The target is B9 domain-containing protein 1.

Target sequence: MSDGTFLVSLTGQIESVDILAPSGSAWHCKYEFVTGPDWKIIGGLEAGVSQTSNVVVNGALVVFNLPIEINFKSTNLYGWPQIVVSVYRGVQLEGYGRAHMPLRPGMHRVDVALGKPQASSLLGYMGAFFGYQPELLQPKMLATTAGNHLIQMLSHGEVRISVNVVMQGVRSLGYDFGRGKD

Starting minibinder sequence: SIRRPIFFIFEIGLDDGELEVNVRFDADGEESVTAFLNDLEVDADDLSPENRALYDAAVASARAQFEAMEAAQ

Co-folded model of the target and the binder:
């Protein structure tokens, strides 16, 4: 039996962002992977920056095609890798979001919800103009979690990522990936 | 115009970790839900009864908020 170490390989790209992009504007994105403390990077890039993409048509999809290649080892399924994506117009941070990498092997589409960067103003309340009212619409059970929760509504934009997941030596606690596990 | 997807992300503190429930409504209004326990994706059916109740409450809240936004159009 293995010593409980397993490997996860992620390859793919940050394809594009769907965001309100005026014609004539220039955009790029950055990413960074975040993992739990039992995860180690054994190859590839933990972070990256795209080339500039120039918008010709108002509201067009902004294409980055920023490659992702990273390899991890871990002894703990908890702390599964997340990608943090920051989307810039020129020098201005226009969108920010986080998503977990897929748990299942194979090709996946990962959609990263974008919010506006946090600020001290009313605009820092994501979704305020779309009815973000946690106490107004919260079920009673969430309220009894005694303020140990955060609700975010994110409708500012969405980053599309394609990623292929390869795992070696994974043991699922209650999950069967249908692959030869050790 | 074409509607962008809307995400409702609930980050719920637990005694021994965190439950995250992400409810996504696509441009057609179709719902998809994912849940993470300590940053590990989990099936709702594998949640403890206590955590499943929190999951169900989060989904209900997201649906109510989404319906309210639809009615305001």
């Amino acid at each position: 039996m293995s010593d409980g170490t397993f490997l996860v390989s992620l390859t793919g790209q940050i394809e594009s962002v769907d965001i309100l992009a005026p014609s004539g504007s220039a955009w790029h994105c950055k990413y960074e992977f975040v993992t739990g403390p039992d995860w180690k990077i054994i190859g590839g890039l933990e972070a990256g920056v795209s080339q500039t993409s120039n918008v010709v048509v108002n509201g067009a999809l902004v294409v980055f095609n920023l490659p992702i290649e990273i390899n991890f080892k871990s002894t703990n399924l908890y702390g599964w890798p997340q990608i943090v994506v920051s989307v810039y117009r020129g020098v201005q941070l226009e969108g920010y979001g986080r998503a977990h990498m897929p748990l299942r092997p194979g090709m996946h589409r990962v959609d990263v919800a974008l919010g506006k960067p946090q600020a001290s103003s009313l605009l820092g309340y994501m979704g305020a103009f779309f009815g973000y009212q946690p106490e107004l619409l919260q079920p009673k059970m969430l309220a009894t979690t005694a303020g140990n929760h955060l609700i975010q509504m994110l409708s500012h934009g969405e980053v599309r990522i394609s990623v292929n997941v390869v795992m070696q030596g994974v043991r699922s606690l209650g999950y069967d990936f249908g692959r030869g596990k050790d | 115009s074409i509607r962008r997807p809307i995400f409702f992300i609930f980050e719920i503190g637990l005694d021994d970790g965190e439950l995250e429930v992400n409810v996504r409504f696509d441009a057609d209004g179709e719902e998809s839900v994912t849940a993470f326990l300590n940053d590990l994706e989990v099936d709702a059916d594998d949640l403890s009864p206590e955590n499943r109740a929190l999951y169900d409450a989060a989904v209900a809240s997201a649906r109510a908020q989404f319906e309210a936004m639809e009615a305001a159009q």

Every structure here, and every verdict on whether a change helps or harms binding, is computed rather than measured.

## Variant 1

Relative to the starting design, our first baseline, would R4H be expected to raise or lower binding?

Lower it, most likely. In a binder loop, Arg4 forms a salt bridge with the target's Asp18, hydrogen-bonds to the backbone of Asp18 and Ile19, and rests against Leu20. The variant cannot be placed reliably on the target. Histidine, shorter and mostly uncharged, probably cannot replace these interactions.

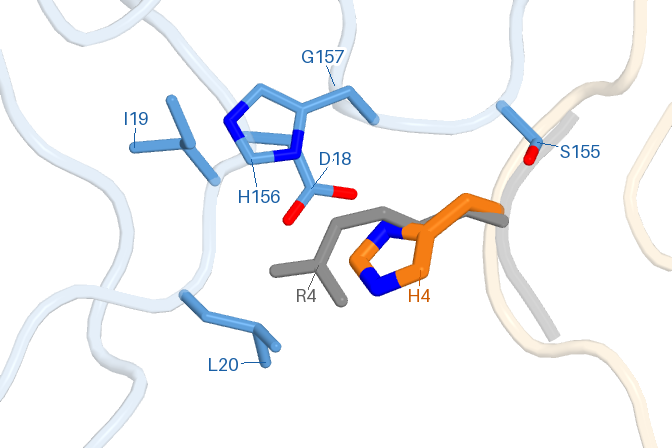
R4H overlaid on the baseline pose, with the old side chain gray, the new one orange, and target residues including Asp18, Ile19 and Leu20 blue. Here and below, any dashes link polar atoms that lie close in one sampled model; the text follows the consensus of the predictions, so the two can differ.

## Variant 2

Does A53M make a stronger binder, a weaker one, or no difference?

A weaker one, by prediction. Ala53, in the binder's helix, lies against the target's Met141. No dependable bound arrangement emerges with methionine, perhaps because the longer side chain does not fit where a methyl group does.

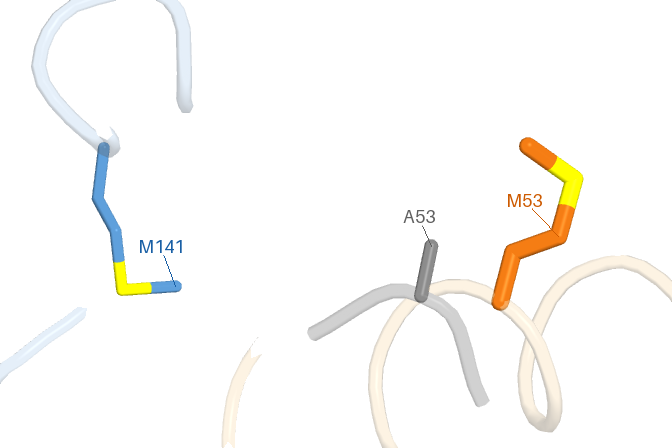
A53M beside the target's Met141.

## Variant 3

Does L40Y compromise binding?

Yes, predicted binding is compromised. The binder's loop residue Leu40 nestles among the target's Leu77, Tyr78 and Leu103. Tyrosine leaves the binder's position uncertain, and its rigid ring and polar hydroxyl may suit this hydrophobic patch less well than leucine does.

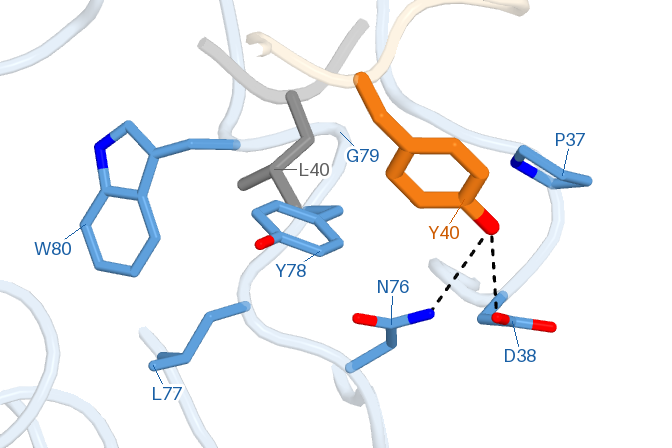
L40Y with target residues including Leu77, Tyr78 and Gly79.

## Variant 4

How does F7Q affect recognition of the target?

Predicted recognition improves, and this becomes the baseline. In the binder's first strand, Phe7 contacts the target's Ala113 and Glu158 and shares a backbone hydrogen bond with Leu154. Gln7 pairs with Met153 instead, as the strand slips along the target by one residue.

The binder's Ile9 now pairs with the target's Ile151, while binder residues Ile6 and Phe8 leave the target's Met153 for Leu154 and Gln152, respectively. The binder's Arg4 loses its hydrogen bond to the target's Ile19. Glutamine may suit the area near acidic Glu158 better than a hydrophobic ring, but so much moves that the cause is unclear.

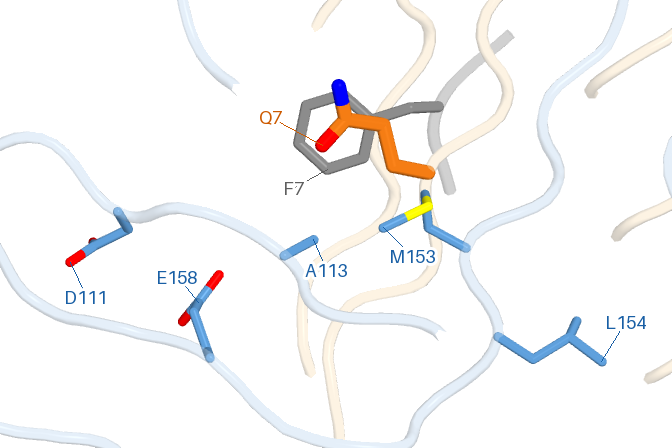
F7Q with target residues including Ala113, Met153, Leu154 and Glu158.

## Variant 5

Would R4E be expected to raise or lower binding relative to the baseline?

Lower it, most likely. The binder's Arg4 still forms a salt bridge with the target's Asp18 and touches Ile19 and Ser155. Glutamate gives no trustworthy placement and would bring a negative charge toward Asp18. Together with R4H, this suggests a need for a long, positive side chain.

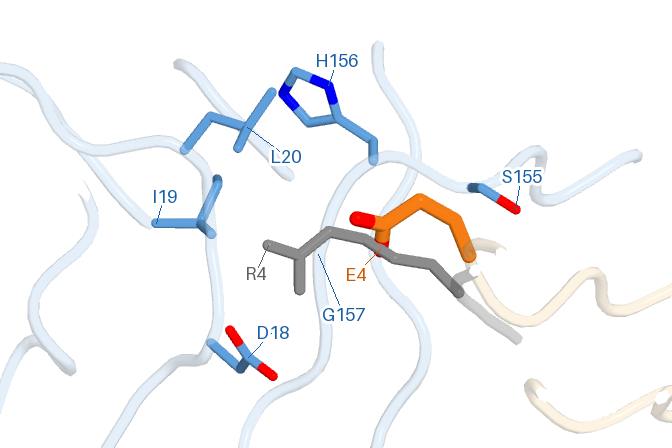
R4E overlaid on the baseline pose, near the target's Asp18, Ile19 and Ser155.

## Variant 6

Where does the combination of I6E, F8Q, E20R and L40F belong: stronger, weaker or unchanged?

Much weaker, as modelled, with no clear bound position. The binder's Ile6 contacts the target's Leu154, and its Phe8 contacts the target's Leu150 and Gln152; both turn polar. E20R, in the second strand, swaps a salt bridge to the target's Arg98 for possible repulsion, and L40F enlarges the binder's loop leucine. Any of these could contribute.

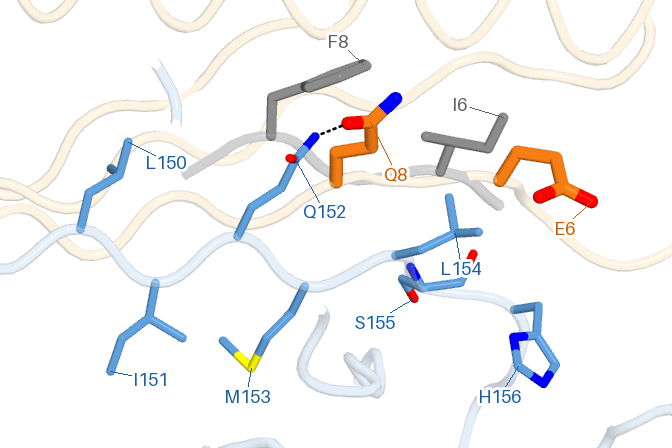
F8Q and I6E along the target's stretch from Leu150 to His156.

## Variant 7

Do Q7L and E20L together compromise binding?

Yes, severely, according to the prediction, and the complex is poorly defined. The binder's Gln7 pairs with the target's Met153 through its backbone, which leucine could also do. Leucine cannot, however, reproduce the salt bridge from the binder's Glu20 to the target's Arg98. That loss is a plausible cause, though neither change is tested alone.

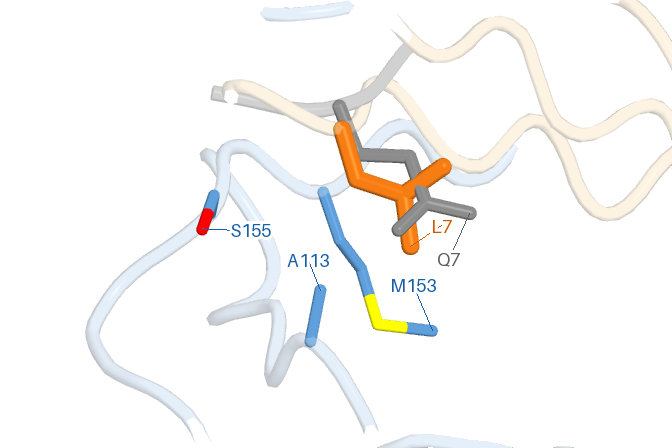
Q7L with the target's Ala113, Met153 and Ser155.

## Variant 8

What do I9V and F36T do to recognition?

Modelled recognition suffers greatly. The binder's Ile9 makes a backbone hydrogen bond with the target's Ile151, and Phe36, in the binder's third strand, leans on the target's His100. With both shortened, no convincing complex forms. Valine keeps isoleucine's character, whereas threonine gives up an aromatic ring, so F36T is the likelier culprit.

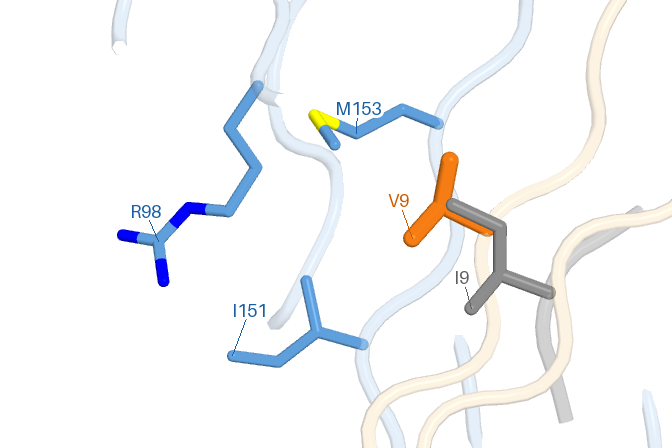
I9V with the target's Arg98, Ile151 and Met153.

## Variant 9

Should P5D, E11D, A53L and Q65E together raise or lower binding?

They are expected to lower it sharply. In the baseline, the binder's loop residue Pro5 sits against the target's Glu158, and its first-strand Glu11 forms a salt bridge with the target's Arg98. In the binder's helix, Ala53 now has no lasting contact, and Gln65 only grazes the target's Leu150 and Gln152. The variant's placement is unresolved. Aspartate might repel Glu158 from position 5 or fall short of Arg98 from position 11.

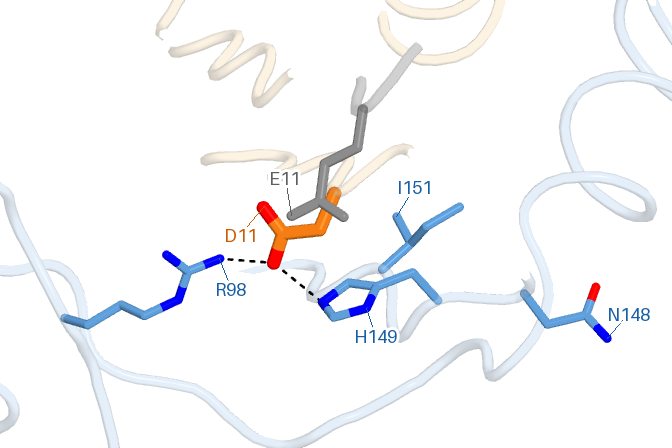
E11D with target residues including Arg98 and His149.

## Variant 10

Is the binder with D39V stronger, weaker or unchanged?

Far weaker, by prediction. The binder's loop residue Asp39 hydrogen-bonds to the target's Gln82 and His100 and fits against Gly79. Valine's side chain cannot make hydrogen bonds, which probably explains why the variant finds no settled position.

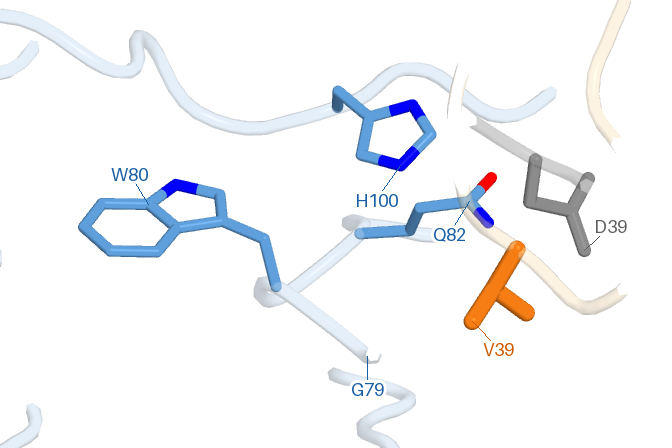
D39V with the target's Gly79, Trp80, Gln82 and His100.

## Variant 11

Is binding compromised by F36N with M69L?

Yes, computed binding falls steeply, and no reliable complex emerges. The binder loses the Phe36 ring that meets the target's His100, and the helix methionine that meets the target's Leu154 becomes a branched leucine. A second setback on removing Phe36 suggests that the ring matters, though another change accompanies it each time.

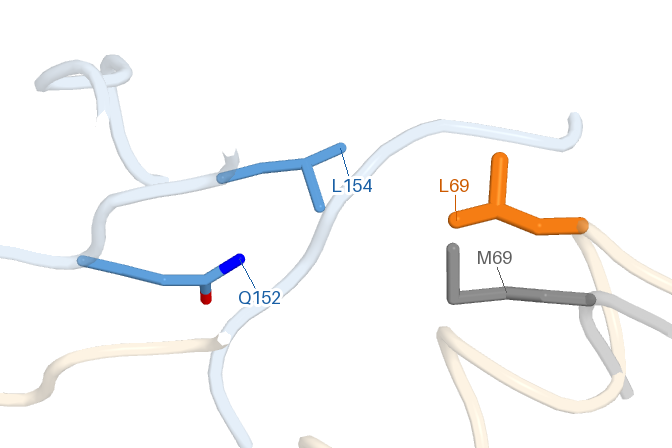
M69L with the target's Gln152 and Leu154.

## Variant 12

How well does the binder recognise the target after F10H and R24E?

Predicted recognition looks essentially the same, so the baseline stays. In the binder's first strand, His10 rests on the target's Leu150 just as Phe10 does. In its second strand, Arg24 has a salt bridge to the target's Glu158, whereas Glu24 finds no regular partner. The binder's Arg4 also loses its hydrogen bond to the backbone of the target's Asp18. The Arg24 bridge seems dispensable, unless His10 compensates.

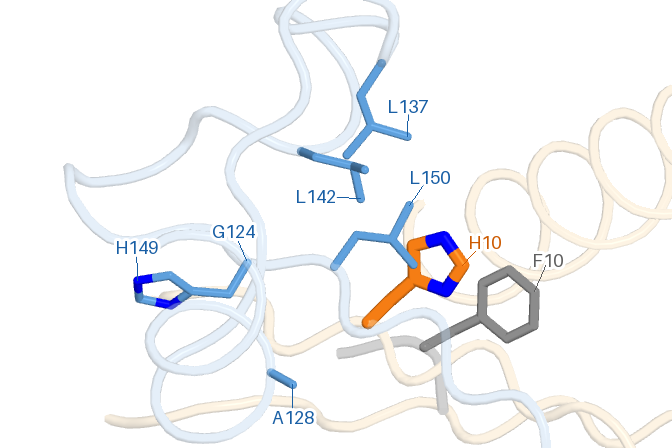
F10H with target residues including Leu142, His149 and Leu150.

## Variant 13

Against the baseline, would R4S with Q7V be expected to raise or lower binding?

Lower it, most likely, leaving the bound position in doubt. Serine cannot replace the salt bridge from the binder's Arg4 to the target's Asp18, which agrees with the earlier replacements there. Valine at binder position 7 could keep the backbone bond to the target's Met153, and its share in the result is unknown.

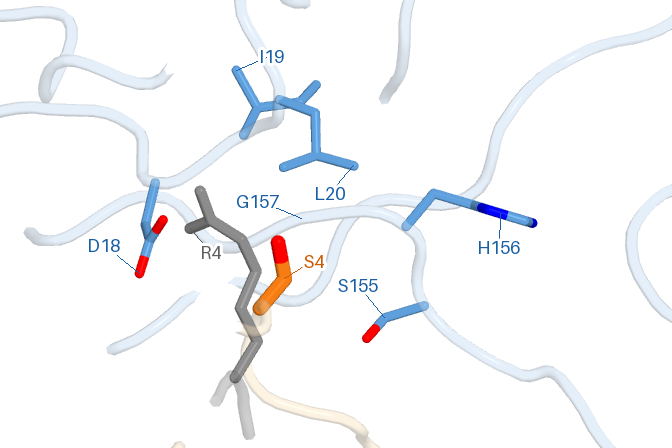
R4S with target residues including Asp18, Ile19 and Ser155.

## Variant 14

Do E11G and A57Q give a stronger binder, a weaker one, or no change?

A stronger one, as modelled, and both changes join the baseline. The binder's Gly11 gives up the glutamate's salt bridge to the target's Arg98, but keeps its backbone pairing with His149 and gains a further hydrogen bond from its backbone to that residue. In the binder's helix, Ala57 has no consistent contact, while Gln57 brushes the target's Leu142 and Thr144. The binder also shifts. Glycine may let the strand settle better, but neither change can be credited alone.

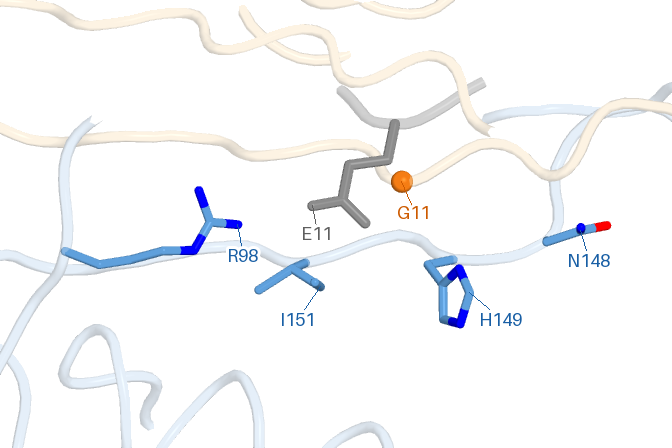
E11G with the target's Arg98, Asn148, His149 and Ile151.

## Variant 15

Does combining E20D, R24F, S61D and Q65F compromise binding?

Yes, the predicted loss is large, with no credible placement. E20D shortens the binder's reach toward the target's Arg98, and R24F removes the charge that pairs with the target's Glu158. In the helix, S61D puts a charge beside the target's hydrophobic Met141, and Q65F adds a ring where glutamine only skims the target's Gln138, Leu150 and Gln152. Their effects cannot be separated.

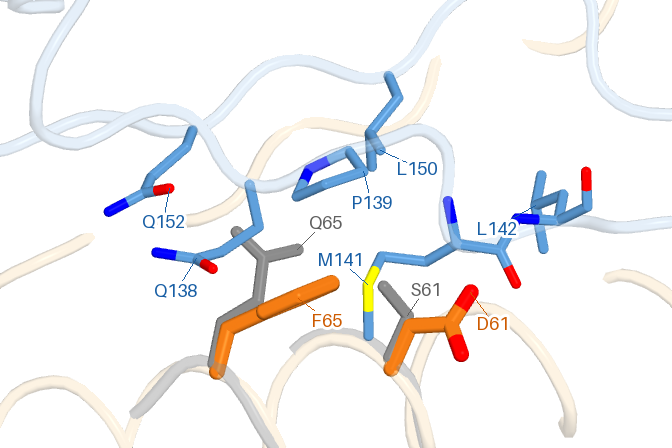
Q65F and S61D overlaid on the baseline pose, near the target's Gln138, Met141, Leu150 and Gln152.

## Variant 16

What effect do I6V, I9V, I12V and L37I have on recognition?

Predicted recognition improves greatly, and all four enter the baseline. The binder's first strand regains its original pairing at two positions: Gln7 with the target's Leu154, and Val9 with the target's Gln152 rather than Ile151. The binder's Val6 contacts the target's Met153 and Ser155 in place of Leu154, and its Phe8 returns to Met153. Binder position 12 trades a faint contact with the target's Asn148 for one with His149, while position 37, in the third strand, still only grazes the target's Tyr78.

Valine favors strands and is smaller than isoleucine, so it may allow a closer fit. I9V also appears in variant 8, which adds to the suspicion on F36T there, although the backgrounds differ.

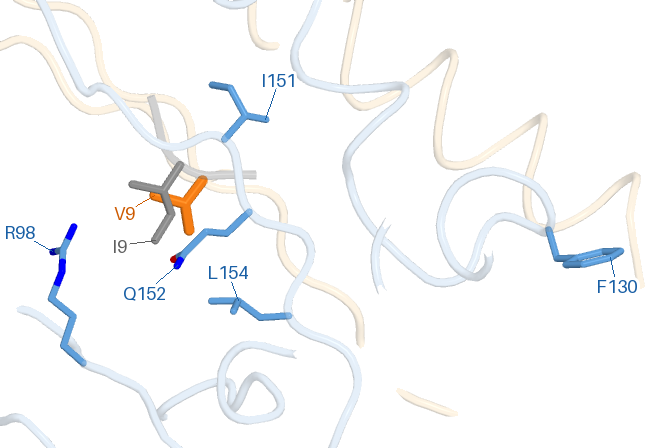
I9V with target residues including Ile151, Gln152 and Leu154.

## Variant 17

Would F8W, E20M, F36Y and E41D be expected to raise or lower binding?

Lower it a great deal, most likely, and no firm arrangement is found. The binder's Phe8 and Phe36 lie against the target's Met153 and His100, respectively, where larger rings may not fit. E20M removes the salt bridge to the target's Arg98. E41D shortens a loop residue that scarcely reaches the target's Leu103, making it the least obvious suspect.

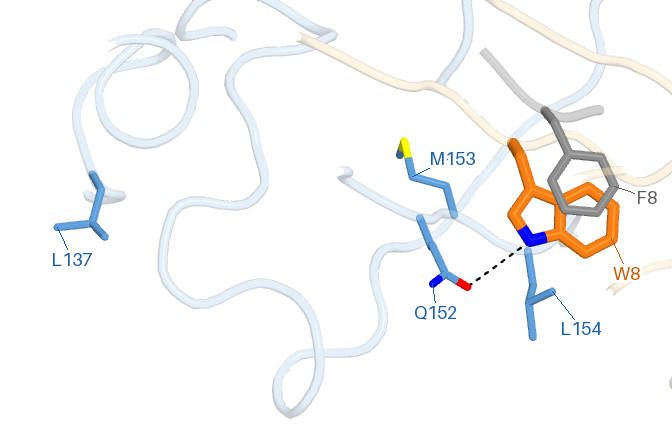
F8W with the target's Leu137, Gln152, Met153 and Leu154.

## Variant 18

On this baseline, does D39V count as stronger, weaker or unchanged?

Far weaker again, by prediction. Through the shifts in the first strand, the binder's Asp39 has kept its hydrogen bonds to the target's Gln82 and His100. Valine leaves the complex ill-defined in both backgrounds, suggesting that these bonds help anchor the binder.

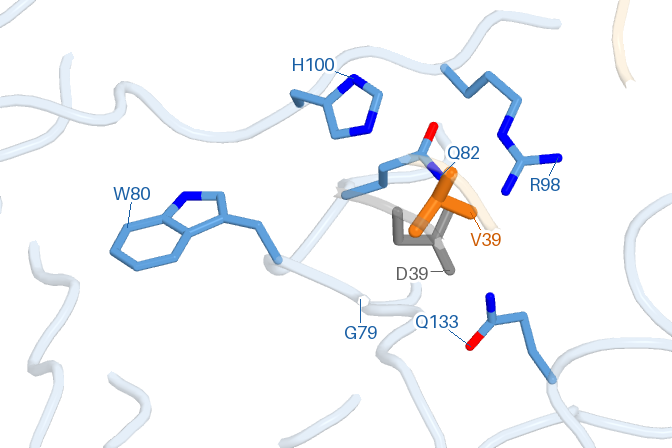
D39V with target residues including Gly79, Gln82 and His100.

## What the target favors

The best design overall is variant 16, predicted to bind far better than the start. It carries I6V, F7Q, I9V, E11G, I12V, L37I and A57Q.

Final sequence: SIRRPVQFVFGVGLDDGELEVNVRFDADGEESVTAFINDLEVDADDLSPENRALYDQAVASARAQFEAMEAAQ

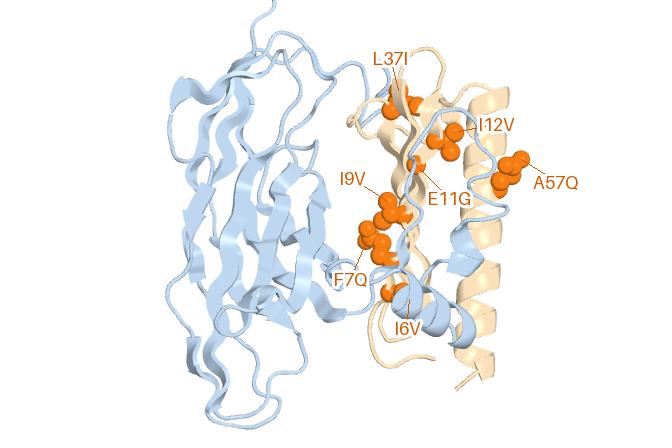
The final complex, with the target pale blue, the binder pale orange, and side chains that differ from the start as orange spheres.

The predictions favor a binder strand that pairs backbone to backbone with the target's Gln152 and Leu154, through binder positions 9 and 7. Glutamine does better than phenylalanine at 7, and valines at 6, 9 and 12 do well as a group with Ile37, as does Gly11 with Gln57. The binder's hydrophobic Val6, Phe8 and Met69 gather around the target's Met153.

They also favor a binder loop with hydrogen-bonding Asp39 facing the target's Gln82 and His100, and aliphatic Leu40 facing the target's Leu77, Tyr78 and Leu103. Position 4 does best with arginine's long, positive side chain opposite the target's Asp18. Evidence is less direct, coming only from combined changes, for keeping the binder's Glu20 opposite the target's Arg98 and its Phe36 against the target's His100. Binder positions 10 and 24 appear more tolerant.

By these predictions, the things to avoid are losing the positive charge at binder position 4, replacing the hydrogen-bonding side chain at 39 with a hydrophobic one, and adding bulk at 40 or 53.